The target is a bacterial endonuclease, or possibly one domain of it.

Target sequence: MKHYVYALLSKTNGSLYIGMTTNVHRRLQQHNIGKTRSTKKFTPYTIIYTEEWPDRISAREREKYLKSGIGREFIKTIIS

Starting minibinder sequence: QSDTMKATVEKDGVTYTATVDFDKESVSLTRDGEFLAEPTLGEEADSSSKSPRMKLMIAFMASMSGGLADSPEEAQAKAERAAEKLREFLKKNQ

Predicted structure:
Amino acid sequence: MKHYVYALLSKTNGSLYIGMTTNVHRRLQQHNIGKTRSTKKFTPYTIIYTEEWPDRISAREREKYLKSGIGREFIKTIIS
Amino acid sequence: QSDTMKATVEKDGVTYTATVDFDKESVSLTRDGEFLAEPTLGEEADSSSKSPRMKLMIAFMASMSGGLADSPEEAQAKAERAAEKLREFLKKNQ
């Protein structure tokens, strides 16, 4: 089973959300219909970056990294 | 059973994919599904404590951070520049 770390960009305020899932498309839909407390205020979002990992532990470590200031700057750099 | 990760970004209608193969210790880049480059980065003089996996992730991140490239040579040069900046940034934030 593949594990994904993803970055969403808000179309309304430009905020960046980092998450982890086994199904990125379904998770994006959940965010955009307001089911996620942390993102519901600034829908809609688009997926701008994904990482596909072969195991959960590696994906979890990567999610933690990308949520850090260093990781967020990496994402901003590659999409700018 | 290959130990790989794939990263994908879409920018200005162009899709970039980087594939990191931890067994082969390689990073390959594609642009819109076509092979672009397989960048290689020199080892930092004082980086002997970094694991092979960490070194490979640095190479991957540098390759993604370097921006759009039109040739393998340009991709390599951009990755080398980004690697210097990334290594400096990581040292300051450890």

All structures and outcomes described here are computed rather than measured, and may not reflect real binding.

The first round makes the binder substitutions M57A+F89V, and predicted binding goes down sharply from the starting design. M57, in the binder's first helix, rests against target W53 and R62, whereas alanine holds neither. Binder M61 also loses target Y65, and binder M64 loses target F74. Position 89, in the second helix, has no lasting contact before or after. The missing methionine is the likelier cause, although the pair does not isolate it. Neither substitution is kept.

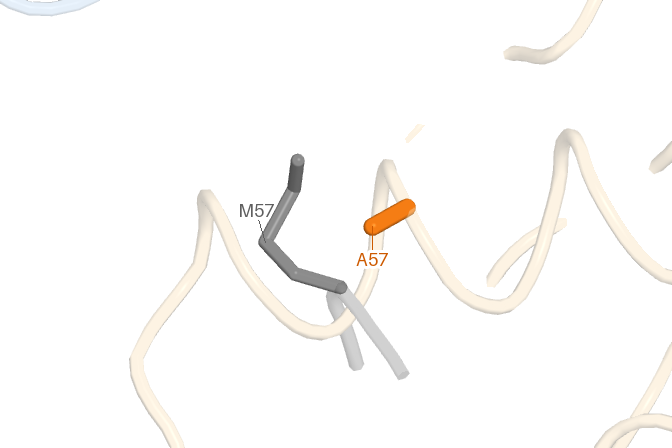
M57A, with the old binder laid onto the new pose, the old side chain gray and the new one orange; target residues, blue in other close-ups, are too distant to be drawn. Each close-up shows one of several predicted models, with close polar atoms joined by dashes; the text counts only contacts that most of the models share.

Next comes M5L, with the consequence that predicted binding worsens greatly. On the binder's first strand, M5 lies against target E51 and W53. Leucine keeps only W53, and binder F60 loses its contact with target F74. Both side chains are hydrophobic, so the site appears to need the reach of methionine's flexible, unbranched chain. M5 stays.

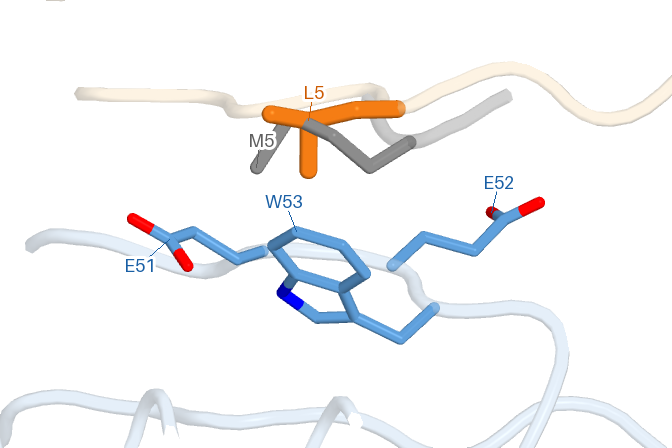
M5L beside target E51, E52 and W53.

The T4W+T8N variant has predicted binding on par with that of the starting design. On the first strand, tryptophan lies against target E52 and P54, which T4 only grazes, and N8 preserves the backbone hydrogen bond to target T50. Binder S2 gains target W53 and P54, and binder L68 gains target I78, while binder F60 loses target F74. The added contacts bring no net benefit, and the pair is set aside.

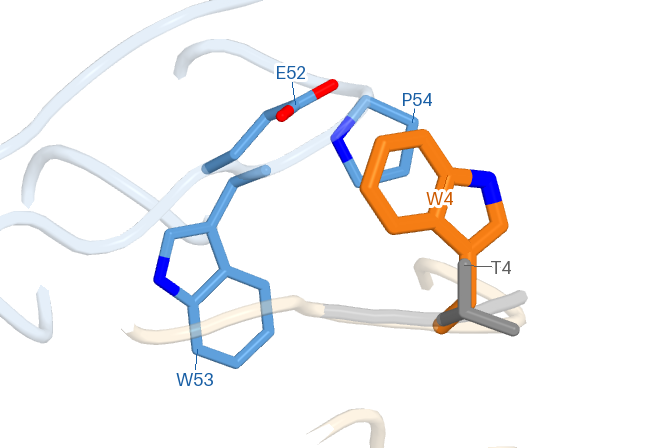
T4W beside target E52, W53 and P54.

What happens with V9I+M61A is that predicted binding falls steeply. Beforehand, V9 on the first strand touches target Y49, and M61 in the first helix covers target Y65 and F74. The variant cannot be placed reliably on the target, so its contacts are unknown. Isoleucine may crowd the strand, alanine may leave the two rings uncovered, or both. The starting design stands.

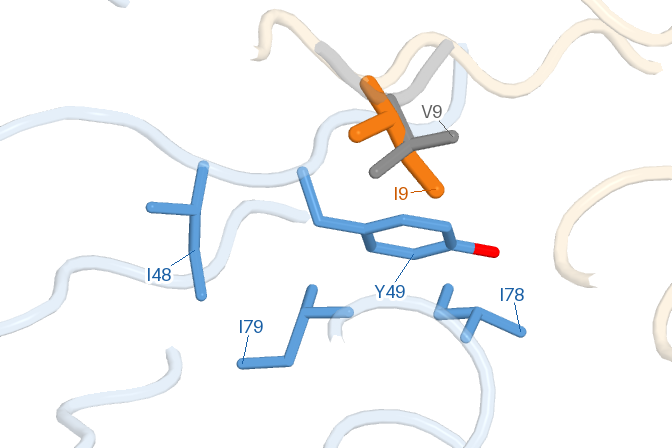
V9I with target I48, Y49, I78 and I79.

The next round brings P39M+M61E, and predicted binding improves. Position 39, on the fourth strand, makes no lasting target contact with either side chain. E61 still lies against target Y65 and F74, as methionine does, and adds a hydrogen bond to Y65 and a salt bridge to target R62. Glutamate plausibly suits this mixed surface because its methylene groups can meet the rings while its carboxylate finds polar partners. Binder G67 also gains a backbone hydrogen bond to target T77, and binder L68 settles against target I78. Both substitutions are carried forward in what is now the best design so far.

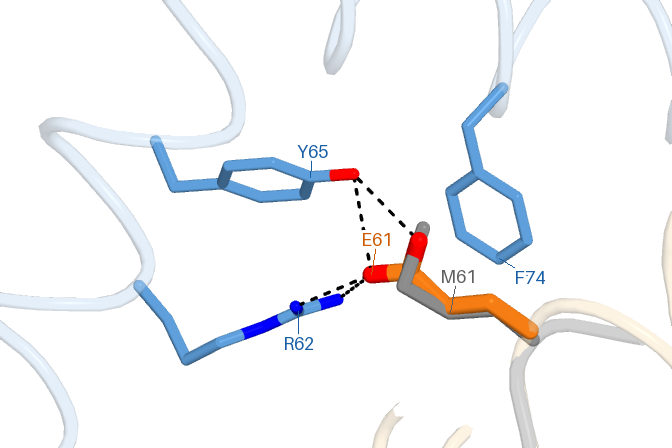
M61E with target R62, Y65 and F74.

For the L68V variant, modelled binding is weaker than that of the best design so far. L68, in the first helix, leans on target I78, which valine scarcely reaches. Valine is just as nonpolar in character but shorter, and since close packing depends steeply on distance, the lost reach probably explains the decline. Leucine is retained.

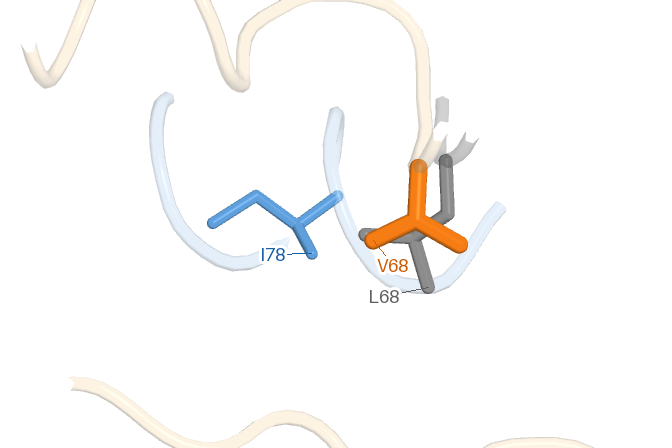
L68V beside target I78.

With A7V+E61Y, expected binding drops a long way. A7 on the first strand sets its methyl group against target Y49, and E61 engages target R62, Y65 and F74. No trustworthy arrangement of the complex emerges after the change. Both substitutions add bulk at the interface, and tyrosine also removes the charge that pairs with R62. Either could be responsible, and both are dropped.

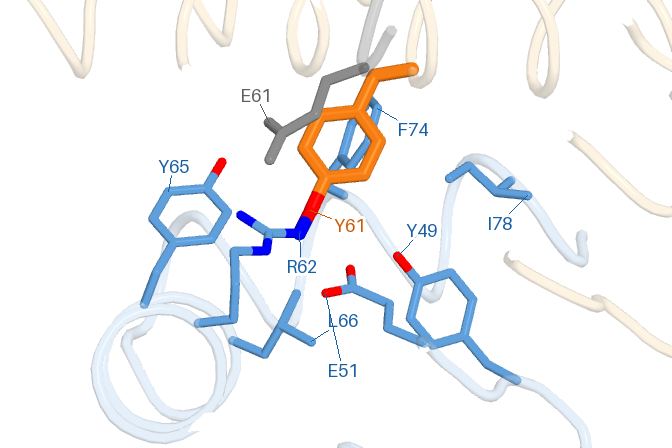
E61Y with target Y49, E51, R62, Y65, L66, F74 and I78.

The consequence of K6Y+F60V is that predicted binding worsens markedly. On the first strand, Y6 keeps the backbone hydrogen bond to target E52 and adds packing against that residue. In the first helix, valine gives up the contact between F60 and target F74. New contacts join binder S51 and M54 to the target's own E61, and binder R53 to target D55, but binder V9 loses target Y49 and binder G67 loses its bond to target T77. Removing the ring at position 60 may let the interface shift, though the tyrosine cannot be cleared of blame. Neither is kept.

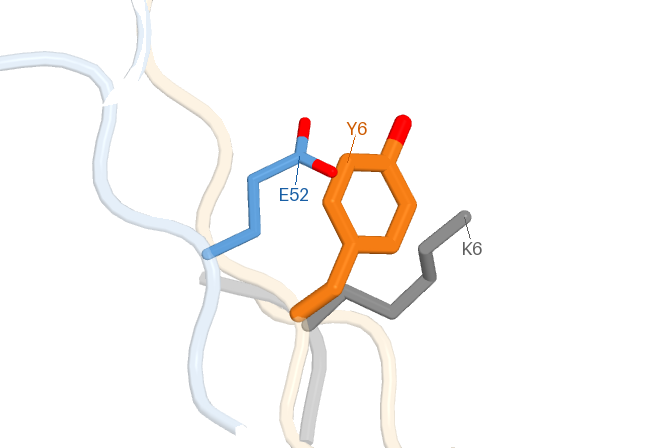
K6Y beside target E52.

It is the E61M variant that is assessed next, and its predicted binding is weaker than that of the best design so far. Methionine still covers target Y65 and F74, but the hydrogen bond to Y65 and the salt bridge to target R62 disappear, as do the contacts of binder G67 and L68 with target T77 and I78. Because M39 remains in place, this reversal isolates position 61 and shows that glutamate itself contributes to the earlier computed gain. E61 stays.

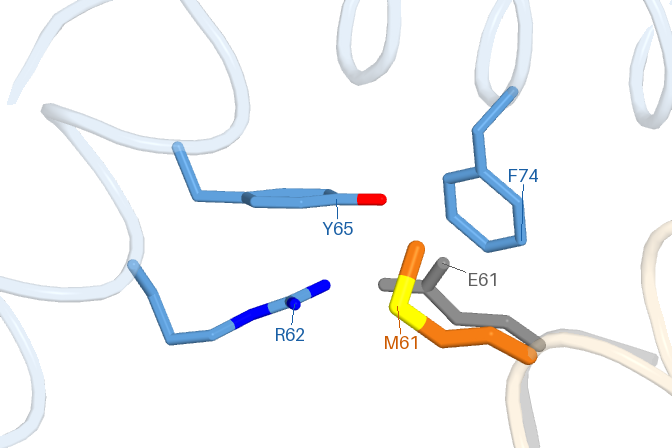
E61M with target R62, Y65 and F74.

What V9D does to predicted binding is to lower it sharply. In the best design so far, V9 on the first strand nestles against target Y49 and I78; with aspartate, the binder's placement becomes uncertain. The two side chains are similar in size, so the likely problem is the cost of stripping water from a carboxylate in a hydrophobic site. Valine is retained.

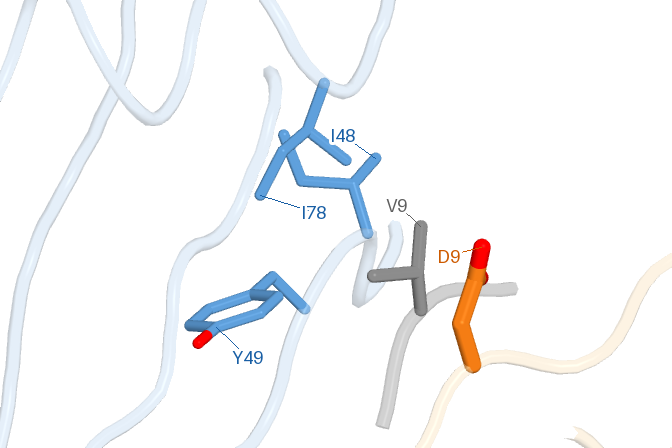
V9D with target I48, Y49 and I78.

T8G+F22Y follows, and computed binding worsens greatly. G8 keeps the first strand's backbone hydrogen bond to target T50, and Y22, in a loop, rests on target W53 as phenylalanine does. The contacts therefore do not explain the result. Glycine may loosen the strand, or the tyrosine hydroxyl may be awkward to bury. The pair is discarded.

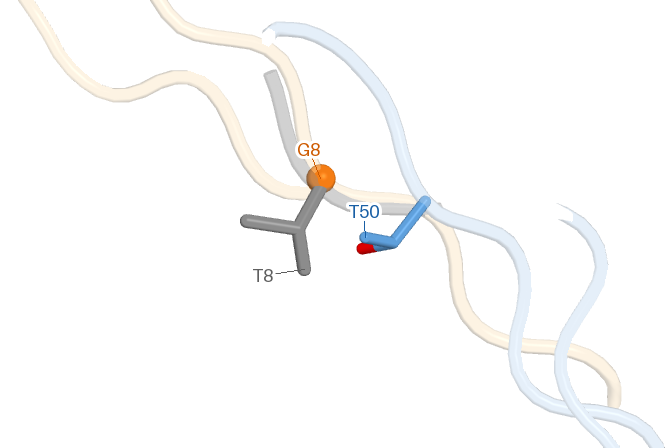
T8G beside target T50.

The F22L variant is predicted to bind far more weakly than the best design so far. It replaces the loop's aromatic ring, which lies against target W53, and no dependable binding geometry remains. Hydrophobicity alone seems insufficient here: the size and flat shape of phenylalanine may matter, for meeting W53 or for supporting the binder's own fold. F22 stays.

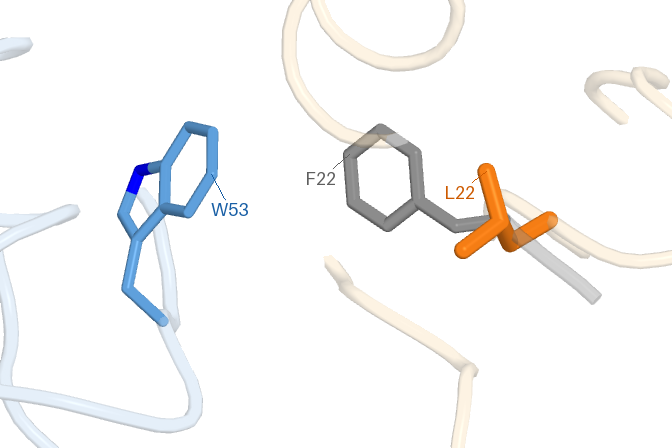
F22L beside target W53.

With M5D+E10V, modelled binding goes down steeply. Both positions are on the first strand, where M5 covers target E51 and W53 and E10 forms a backbone hydrogen bond to target I48. The variant's position is too uncertain for contacts to be assigned. Aspartate would put a short, negative side chain near the acidic E51, and a penalty would agree with the sensitivity seen for M5L, but the share due to E10V is unknown. Neither is adopted.

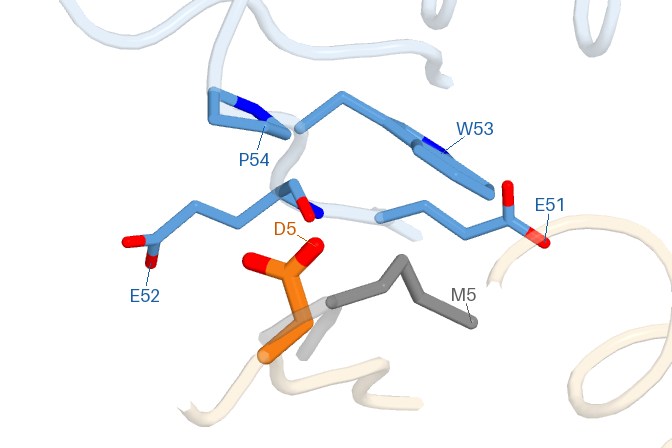
M5D with target E51, E52, W53 and P54.

The next substitutions are M64F+S65L, and as a consequence predicted binding worsens. In the first helix, M64 touches target F74 and I78, while phenylalanine touches target Y49 and I78. L65 presses on target F74, T77 and I78, where serine only brushes the first two. Meanwhile binder V9 loses Y49, and binder G67 loses its bond to T77. The larger residues may win their contacts by displacing a better-fitting arrangement. Both are left behind.

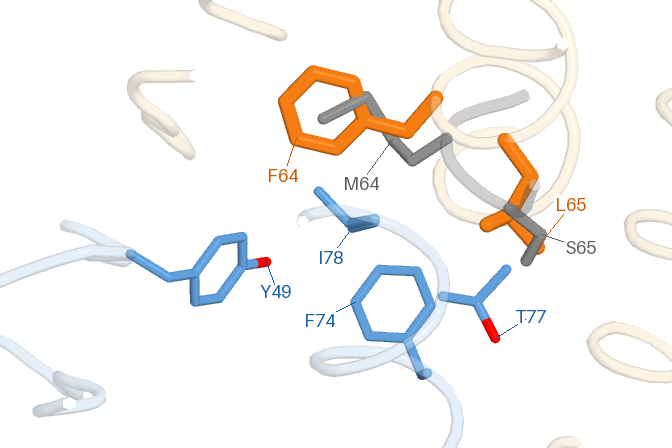
M64F+S65L with target Y49, F74, T77 and I78.

Assessed against the best design so far, the E61R variant has weaker predicted binding. Arginine keeps the contact with target F74 but loses those with target R62 and Y65, and the bond from binder G67 to target T77 also goes. The charge reversal puts two positive groups near each other, probably turning an attraction into a repulsion. Glutamate is retained.

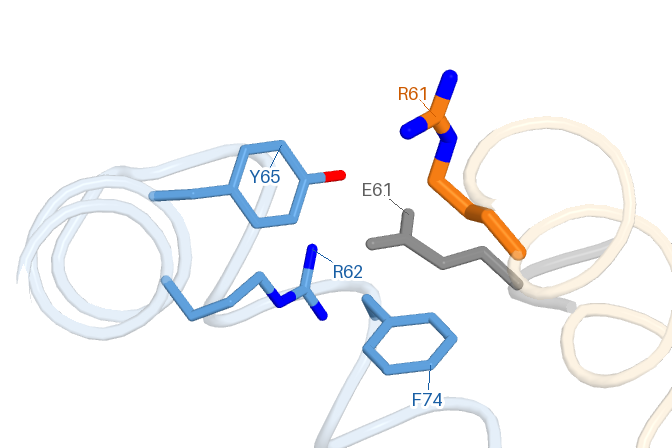
E61R with target R62, Y65 and F74.

What happens with K11R+E61R is that expected binding goes down. On the first strand, R11 keeps lysine's hydrogen bond to the backbone of target S80 and adds contact with target I79. This time R61 lies against target Y65 and F74 and hydrogen-bonds to Y65, yet the salt bridge to target R62 and the bond from binder G67 to target T77 are still absent. The decline despite the Y65 contacts suggests that negative charge is an important part of glutamate's advantage. Neither substitution is kept.

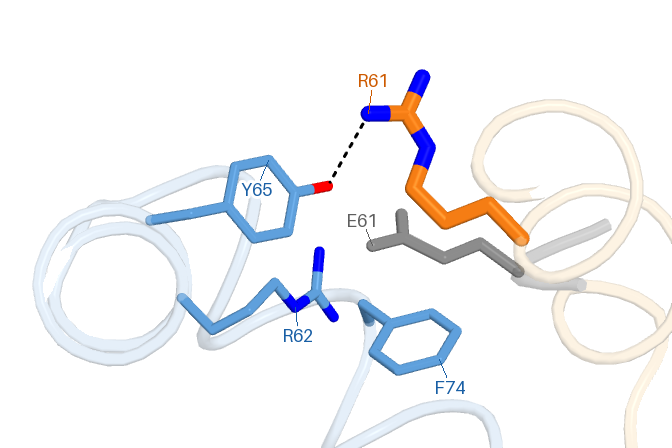
E61R, in the K11R+E61R variant, with target R62, Y65 and F74.

The following round makes D3N, and predicted binding improves. This loop residue near the binder's N terminus only skims target P54, whether as aspartate or as neutral asparagine. The new contacts arise in the second helix, where binder R81 forms a salt bridge with target E73, and binder L86 and F89 meet target Y65. The local contacts do not explain how this comes about. The bond from binder G67 to target T77 is lost here too, so it appears dispensable. D3N joins the best design so far.

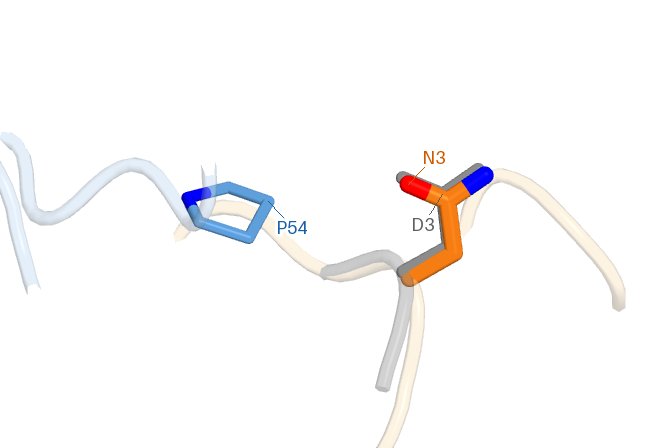
D3N beside target P54.

The M54E variant shows weaker computed binding than the best design so far. Position 54, in the first helix, has no persistent target contact as either residue, yet binder V9, M64 and L68 all lose their hold on target I78. The effect seems indirect, perhaps because a charge here alters how the helix sits. M54 stays.

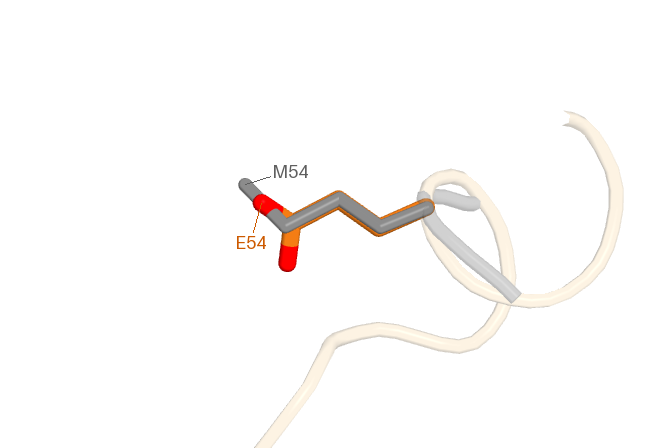
M54E, with no target residue near enough to be drawn.

The best design overall carries D3N+P39M+M61E. It is predicted to bind far better than the starting design, and its interface is modelled with confidence.

Final sequence: QSNTMKATVEKDGVTYTATVDFDKESVSLTRDGEFLAEMTLGEEADSSSKSPRMKLMIAFEASMSGGLADSPEEAQAKAERAAEKLREFLKKNQ

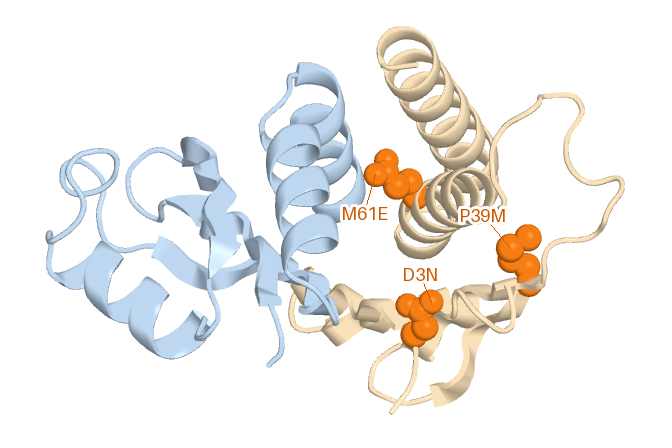
The whole final complex, with the target pale blue, the binder pale orange and the side chains that differ from the start as orange spheres.

Against this target, the predictions favor a binder that pairs a strand with the target's strand and covers the neighboring hydrophobic surface with helices. Binder positions 6, 8 and 10 make backbone hydrogen bonds to target E52, T50 and I48, and binder K11 reaches target I79 and S80. The alternating side chains are nonpolar: a long, flexible methionine at 5 for target E51 and W53, alanine at 7 for target Y49, and valine at 9 for Y49 and target I78. Phenylalanine is favored at loop position 22, against W53.

In the first helix, the favored design uses large hydrophobic residues, M57, F60, M64 and L68, to cover target W53, F74 and I78. The clearest polar preference is for glutamate at 61, which pairs with target R62 and hydrogen-bonds to target Y65. The second helix adds binder L86 and F89 against Y65, and binder R81 opposite target E73, though none of these is tested alone.

The predictions disfavor leucine at 5 or 22, a negative charge at 9 or 54, methionine or arginine at 61, and a shorter side chain at 68. Paired substitutions also caution, less certainly, against shrinking 57 or 60, placing glycine at 8, or adding bulk at 7, 64 and 65. Above all, they favor side chains matched to their sites in reach, shape and charge over those that merely add contacts.